Researcher: The target is adenosylcobinamide kinase from Lachnospiraceae: MQLYIGGYAQGKLAYVQEKLKGQEVPVVNDLHLWVKQLLQEGKPAEEIVLQYYKEHPDCIFICDEIGNGIVPMEKQEREYRERVGRLLIRLAEEAETVERIICGMGQKIK

The starting binder is a nanobody, numbered sequentially along its chain: EVQLVESGGGLVQAGGSLRLSCVASGINIRLRLMAWYRQPPGNERDWVATIAGRSTYYADSVKGRFTVSRDNAKNTLYLQMNSLEPEDTATYYCWDNSNSIWGQGTLVTVSS

Computed backbone of the complex, before any changes:
């Protein structure tokens, strides 16, 4: 699997689409928002995402880096940021490649 | 160019059924994470259902009544809506996660 991370509005989706050049690969854009939705619905978000990877080992995850900046006051928002961060660590361990996207430019981490 | 076009909305009596369609062009839906959302009159857009690979996920308010599916040969996403209630009245939107593209919506009105 491949993992692409970066800040909000850094052009992650466009960067991935250009690299794929029309290849039919499963892509999960805005993984952090899918996790948020699953948690709001009371679902085991990490298990679901990891099961999706198991079913689609060639998939691509695109996710915002949401653990930076001022710590939120609300417990649920702090927990959400922590859970996304831990999931990204787990996905990065499994990934063949990890890239960080900054201003539309990719930096390989792995 | 990527487009999603919803259809199948209309007026239906409570307890009735409708099947919504979302025809995609410019993309192949086979491997994509896709969803249905709805916007009740005067309210914000709410999540209804997601299909991801072979797995489906539903909002609690529609679980057991609605079924999301896709036909890869027709490049079409479906929402089968059964046991419709007046609170299901909304404009229903198809959404493609990979391109962040919305359809134009199809209106469903459920009368009591």
């Amino acid at each position: 699997m491949q993992l692409y991370i970066g800040g909000y509005a850094q052009g992650k989706l466009a960067y991935v689409q250009e690299k794929l050049k029309g290849q039919e690969v499963p892509v999960v854009n805005d993984l952090h928002l899918w996790v948020k939705q699953l948690l709001q619905e009371g679902k085991p978000a990490e298990e679901i995402v990891l099961q999706y990877y198991k079913e689609h080992p060639d998939c691509i995850f695109i996710c915002d880096e949401i653990g930076n900046g001022i710590v939120p006051m609300e417990k649920q928002e702090r927990e959400y940021r922590e859970r996304v961060g831990r999931l990204l660590i787990r996905l990065a361990e499994e990934a063949e490649t990890v890239e960080r996207i900054i201003c539309g430019m990719g930096q390989k981490i792995k | 160019e990527v487009q999603l076009v919803e259809s199948g909305g209309g007026l239906v009596q409570a307890g009735g059924s409708l099947r919504l369609s979302c025809v995609a062009s410019g993309i192949n839906i086979r491997l994509r994470l896709m969803a249905w959302y709805r916007q009740p009159p005067g309210n914000e857009r709410d999540w209804v259902a997601t299909i991801a690979g072979r797995s489906t996920y539903y909002a609690d308010s529609v679980k057991g009544r609605f079924t999301v599916s896709r036909d890869n040969a027709k490049n079409t996403l479906y929402l089968q809506m059964n046991s419709l209630e007046p609170e299901d009245t909304a404009t229903y939107y198809c959404w493609d996660n990979s391109n962040s593209i919305w359809g134009q919506g199809t209106l469903v009105t459920v009368s009591s």

Modeller: Every structure and change in binding described here is computed, not measured.

Researcher: The first candidate combines L33W in the binder's CDR1 with S100Q in CDR3. Leu33 rests against target Trp34, and Ser100 hydrogen-bonds to target Asn29. Is this variant predicted to bind worse?

Modeller: Yes, far worse. No reliable pose emerges. Tryptophan may crowd target Trp34, but the longer glutamine could also be responsible.

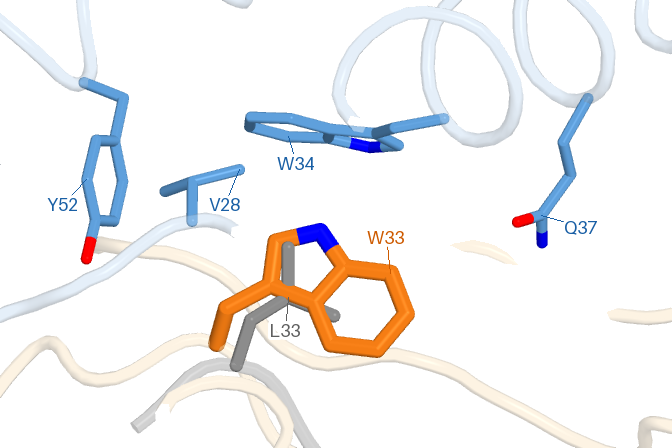
L33W near target Val28, Trp34, Gln37 and Tyr52, with the old side chain gray, the new one orange and target residues blue. Only one of the repeated predictions is pictured each time, with dashes for its possible hydrogen bonds; the text goes by what most predictions agree on, which may be fewer bonds.

Researcher: Gly53 in CDR2 only grazes target Tyr52 and His56. What is your verdict on G53D: a help, a hindrance, or neither?

Modeller: A predicted hindrance, with no dependable pose. Aspartate may be too large here, or repelled by nearby target Glu55.

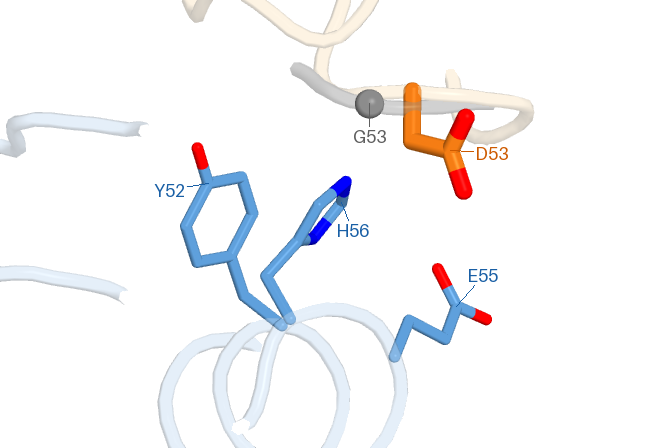
G53D near target Tyr52, Glu55 and His56.

Researcher: Leu31 in CDR1 lies against target Glu24, Val25 and Pro26, and Tyr57 in CDR2 against target Ile48. How does L31M with Y57E look?

Modeller: Poor; predicted binding deteriorates, and the pose is uncertain. Both replacements alter hydrophobic contacts, so either could matter.

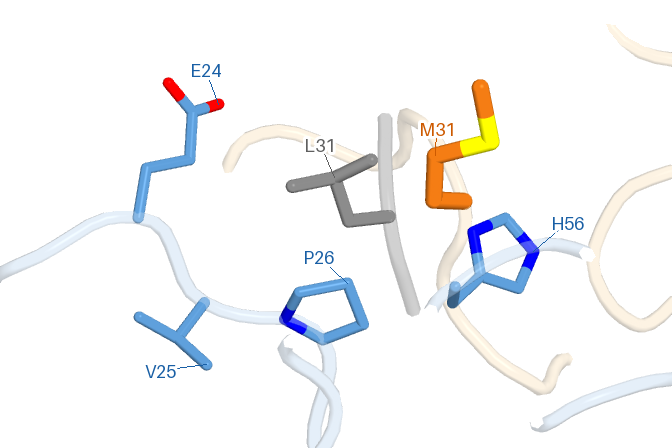
L31M near target Glu24, Val25, Pro26 and His56.

Researcher: Asn97 in CDR3 touches target Asn29 and hydrogen-bonds to its backbone. Tell me whether N97Q with G53D leaves binding better or worse than the running best.

Modeller: Far worse in the prediction, with no trustworthy pose. The loss exceeds that of G53D alone, suggesting that glutamine's extra carbon misplaces the hydrogen-bonding amide.

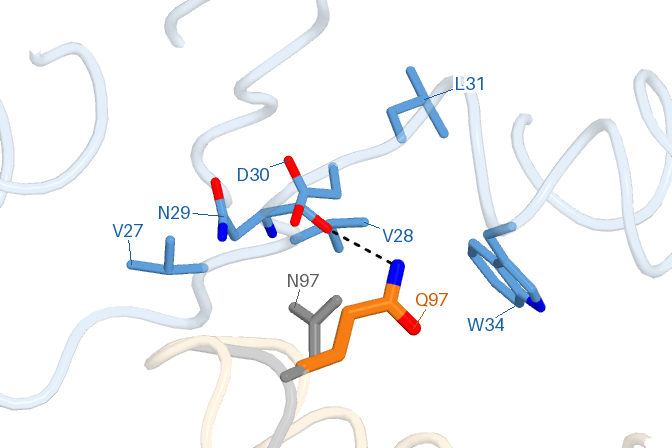
N97Q near target Val27, Val28, Asn29 and Trp34.

Researcher: Ala59 in CDR2 just brushes target Glu41. Would A59I be considered an affinity-maturing change?

Modeller: No, it erodes predicted affinity and leaves the pose unresolved. A branched hydrocarbon is probably a poor neighbor for a carboxylate.

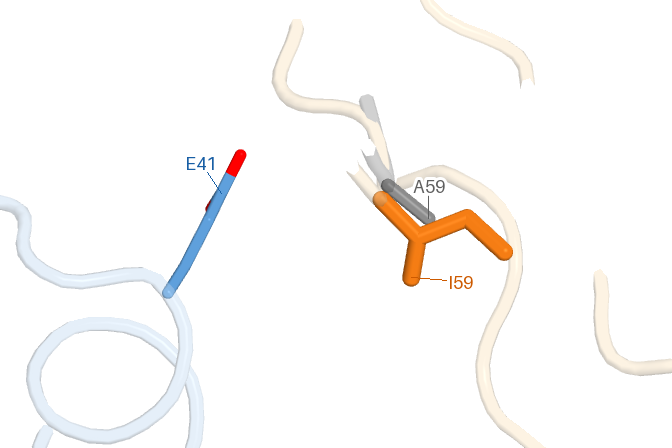
A59I near target Glu41.

Researcher: In CDR2, Thr50 has marginal contact with target Gln37, as does Arg54 with target Glu55. Is the T50L, R54H variant going to bind worse?

Modeller: Yes, it is predicted to be much worse, without a credible pose. Such light contacts hardly explain that, although histidine gives up most of the positive charge near target Glu55.

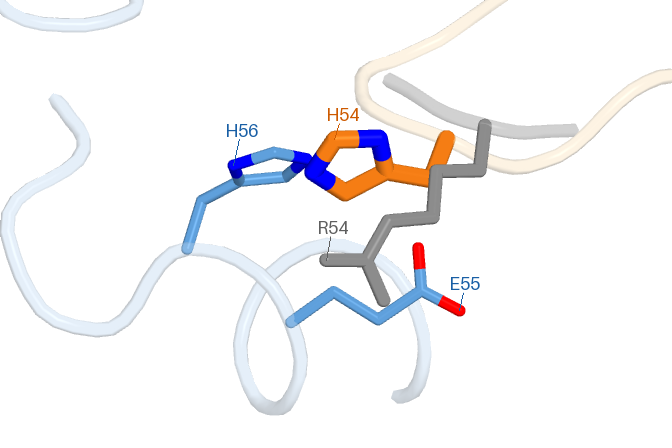
R54H near target Glu55 and His56.

Researcher: Could you give me your verdict on L33P with N97S, at the binder's contacts with target Trp34 and Asn29, respectively?

Modeller: A large hindrance, as modelled, and the binder cannot be placed with confidence. Proline may distort the backbone, while serine may be too short to reach target Asn29.

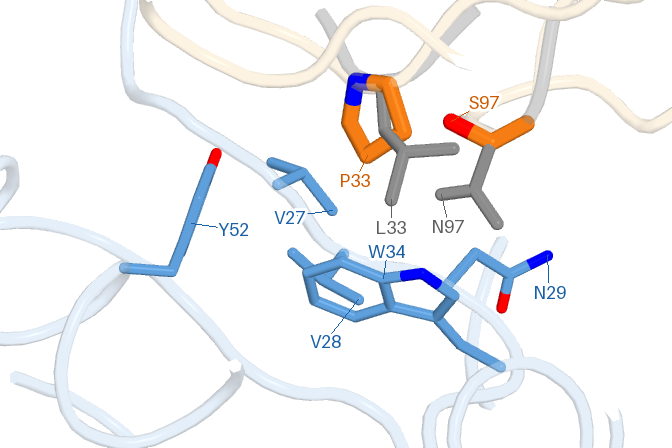
N97S and L33P, laid onto the earlier design's pose, near target Val28, Asn29, Trp34 and Tyr52.

Researcher: Ala52 in CDR2 sits against target Trp34 and Tyr52, sharing the tryptophan with binder Leu33. How does L33V with A52I look?

Modeller: Very poor; predicted binding drops sharply, with no convincing pose. Shrinking one side chain while enlarging the other may spoil the fit around those rings, even though both stay hydrophobic.

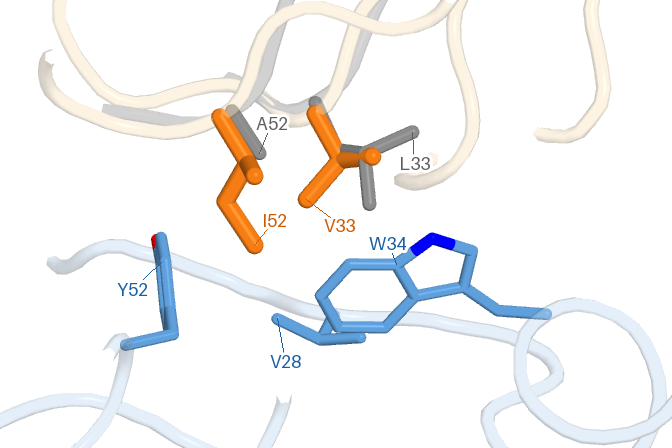
A52I and L33V near target Val28, Trp34 and Tyr52.

Researcher: Does Y57E alone, replacing the tyrosine against target Ile48, leave binding better or worse than the running best?

Modeller: Worse, by prediction, and the pose shifts. Binder Glu57 hydrogen-bonds to target Trp34 and touches Gln37, Leu38 and Glu41. Binder Arg54 gains a salt bridge to target Glu55, and the backbone at binder Thr56 and Tyr58 gains hydrogen bonds. These apparently cannot repay the lost packing on target Ile48, plus that of binder Trp47 on target Glu41 and binder Ala52 on target Tyr52.

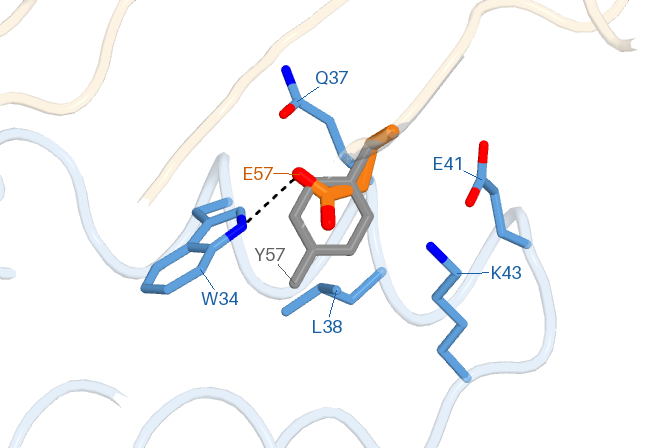
Y57E, with the old binder laid onto the new pose, near target Trp34, Gln37, Leu38, Glu41 and Lys43.

Researcher: Ser98 in CDR3 hydrogen-bonds to the backbone of target Val27. Would S98I mature affinity when paired with Y57D, at the contact with target Ile48?

Modeller: No, predicted affinity falls. Binder Asp57 forms a salt bridge with target Lys43, and binder Ile98 rests on target Val27 without the hydrogen bond. As with glutamate at 57, new polar contacts seem a poor trade for the ring, though isoleucine may share the blame.

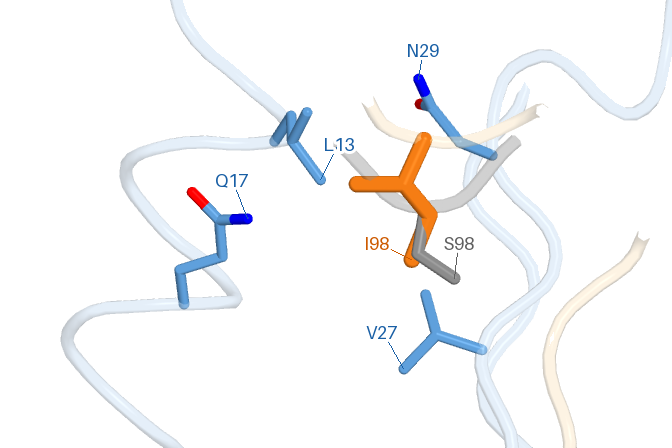
S98I near target Leu13, Gln17, Val27 and Asn29.

Researcher: Asn28 in CDR1 scarcely meets target Glu24, and Ser55 in CDR2 scarcely meets target Glu55. Is the N28R, S55R variant going to bind worse?

Modeller: No, it is predicted to bind better and becomes the running best. Binder Arg55 lies along target Gln51 and Glu55, forming a salt bridge with the latter, while binder Arg28 still only grazes target Glu24. The backbone at binder Leu31 and Tyr58 gains hydrogen bonds to target Tyr52 and Lys43, respectively. Long, positive side chains plausibly suit these acidic spots, but neither replacement is isolated.

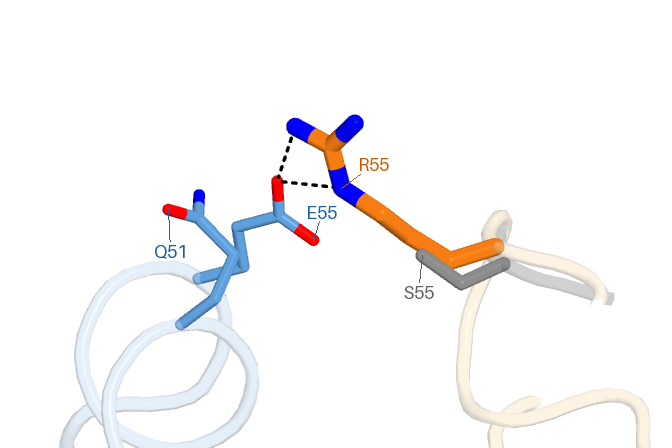
S55R near target Gln51 and Glu55.

Researcher: Binder Ala59 still brushes target Glu41, while binder Asn97 touches target Val28 and Asn29 and keeps its hydrogen bond. Is A59N with N97M a help, a hindrance, or neither?

Modeller: A major predicted hindrance. Binder Asn59 hydrogen-bonds to target Glu41, but binder Met97 leans on target Trp34, abandoning the Asn29 backbone. Other contacts rearrange too, with binder Leu31 losing its bond to target Tyr52. Removing the amide at 97 is the likelier cost.

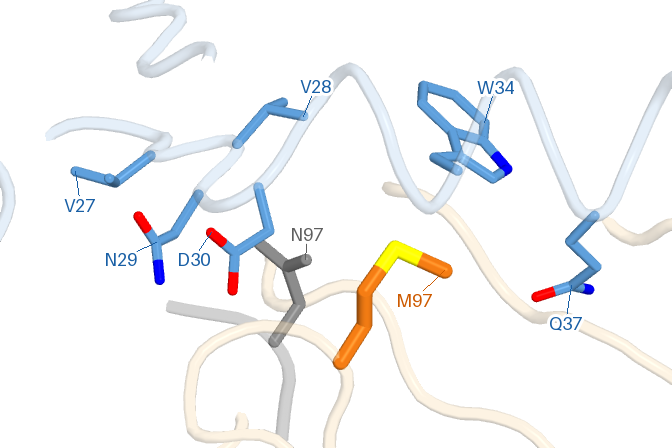
N97M near target Val28, Asn29, Trp34 and Gln37.

Researcher: Binder Leu33 now touches target Val28 and Trp34, and binder Arg55 has its salt bridge to target Glu55. How does L33Y with R55K look?

Modeller: Very poor; computed binding deteriorates greatly, and no firm pose remains. Lysine keeps the charge, so crowding by tyrosine is my stronger suspicion, though the pairing leaves that open.

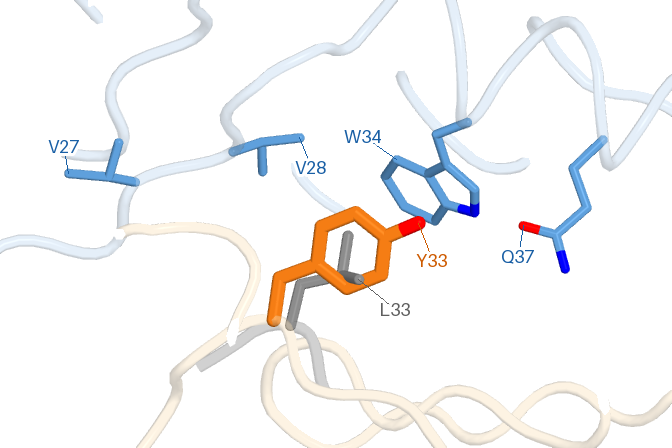
L33Y near target Val27, Val28, Trp34 and Gln37.

Researcher: In the running best, Ser98 simply rests on target Val27. Tell me whether S98T leaves binding better or worse.

Modeller: Better, in the prediction, so it is carried forward. Binder Thr98 packs against target Val27 and hydrogen-bonds to its backbone, while its own backbone bonds to target Asn29. Threonine probably suits this spot by adding a methyl while keeping the hydroxyl that isoleucine lacks.

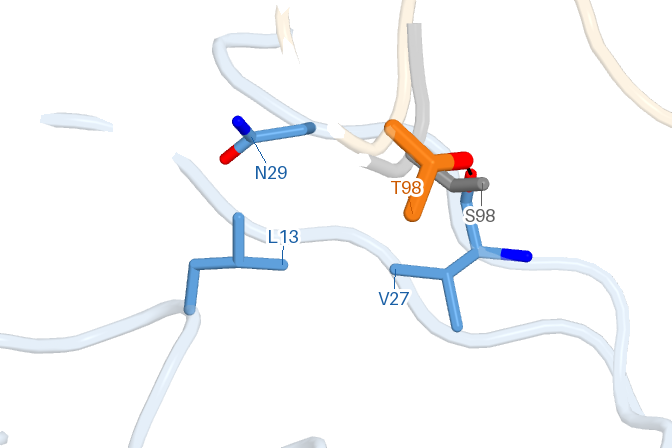
S98T near target Leu13, Val27 and Asn29.

Researcher: Binder Ala52 lies against target Trp34 and Tyr52, with binder Ala59 at the edge of target Glu41. Would A52T with A59T count as affinity-maturing?

Modeller: No, predicted affinity stays about flat, and the running best stands. Binder Thr52 keeps both aromatic contacts, and binder Thr59 hydrogen-bonds to target Glu41. Binder Arg28 and Leu31 lose packing on target Glu24 and His56, respectively, perhaps cancelling any gain.

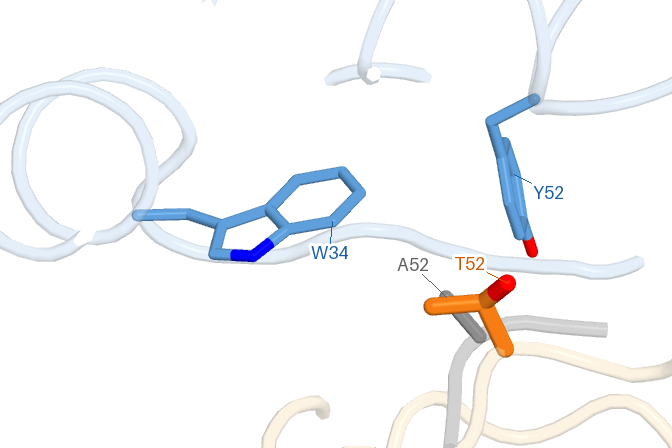
A52T near target Trp34 and Tyr52.

Researcher: L33N and T98H replace the binder residues touching target Trp34 and target Val27 and Asn29, respectively. Is that variant going to bind worse?

Modeller: Yes, far worse as predicted, with no reliable pose. Asparagine offers the tryptophan little hydrophobic surface, and histidine trades a compact hydroxyl-bearing side chain for a ring. Either could disturb the fit.

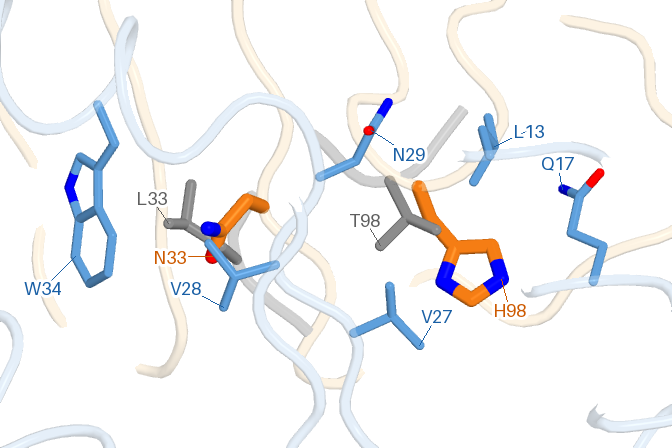
T98H and L33N near target Val27, Val28, Asn29 and Trp34.

Researcher: Binder Thr50 now skims target Trp34, and binder Gly53 skims target Tyr52 and His56. What is your verdict on T50W with G53A?

Modeller: A severe predicted hindrance. Yet binder Trp50 packs against target Trp34 and Gln37, and binder Ala53 against target Tyr52 and His56. The contacts do not explain the loss; the added bulk may introduce strain.

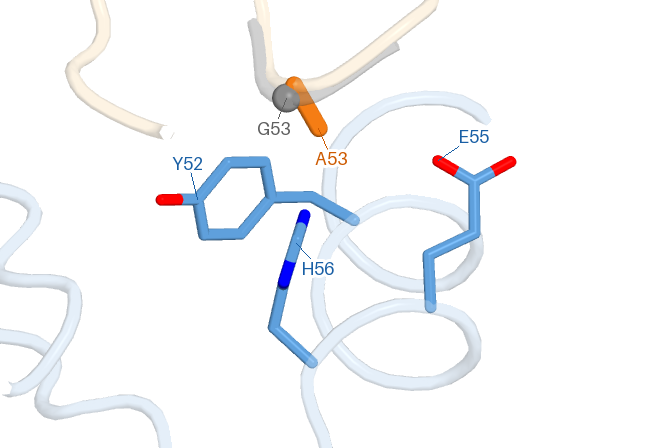
G53A near target Tyr52, Glu55 and His56.

Researcher: Binder Ala52 touches target Trp34 and Tyr52, while binder Arg54 now just reaches target His56. How does A52P with R54K look?

Modeller: Promising: predicted binding improves, and both replacements are kept. Binder Pro52 retains the aromatic contacts, and binder Lys54 has no lasting partner. Binder Leu31 trades its contacts with target Tyr52 and His56 for packing on Glu24 and Val25, while binder Thr98 loses its hydrogen bond to target Val27. Proline may stiffen CDR2 while fitting against the rings, but lysine's share is unknown.

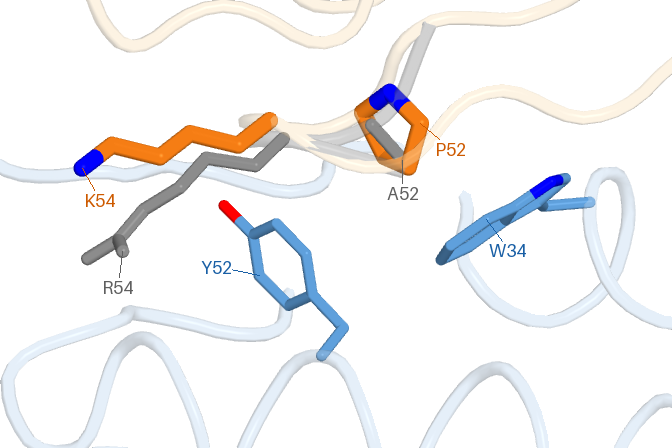
A52P and R54K near target Trp34 and Tyr52.

Researcher: Which design is best overall?

Modeller: The one carrying N28R, A52P, R54K, S55R and S98T, which has a confidently modelled interface and is predicted to bind far better than the start: EVQLVESGGGLVQAGGSLRLSCVASGIRIRLRLMAWYRQPPGNERDWVATIPGKRTYYADSVKGRFTVSRDNAKNTLYLQMNSLEPEDTATYYCWDNTNSIWGQGTLVTVSS

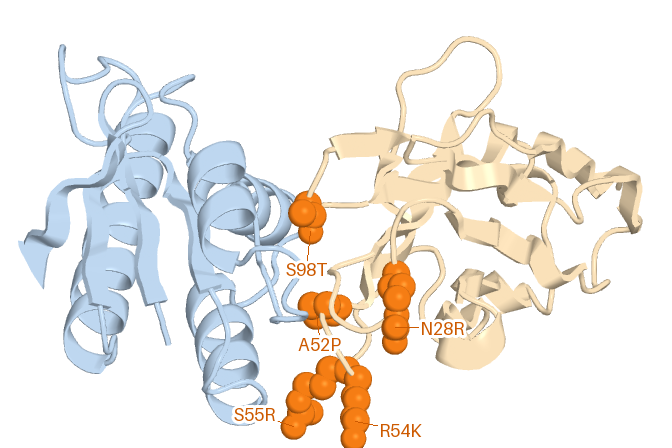
The final complex, with the target pale blue, the binder pale orange and side chains that differ from the start as orange spheres.

Researcher: What does this target want from a binder?

Modeller: The predictions favor close hydrophobic packing: binder Leu33 on target Trp34, a compact residue such as proline at binder position 52 against target Trp34 and Tyr52, and binder Tyr57 on target Ile48. Binder Leu31 covers target Glu24 to Pro26, and framework Trp47 meets target Gln37, Glu41 and Lys43.

They also favor complementary charges, with binder Arg28 and Arg30 at target Glu24, binder Arg55 at target Glu55, and framework Asp60 at target Lys43. In CDR3, they favor short polar residues: Asn97 bonding to the backbone of target Asn29, with Thr98 beside it.

They argue against acidic residues at binder positions 53 and 57, and isoleucine at 59. Replacing binder Leu33 or Asn97, or enlarging Thr50, consistently accompanies large predicted losses, though always alongside another replacement. Extra contacts alone do not ensure better predicted binding, especially when they displace existing packing or hydrogen bonds.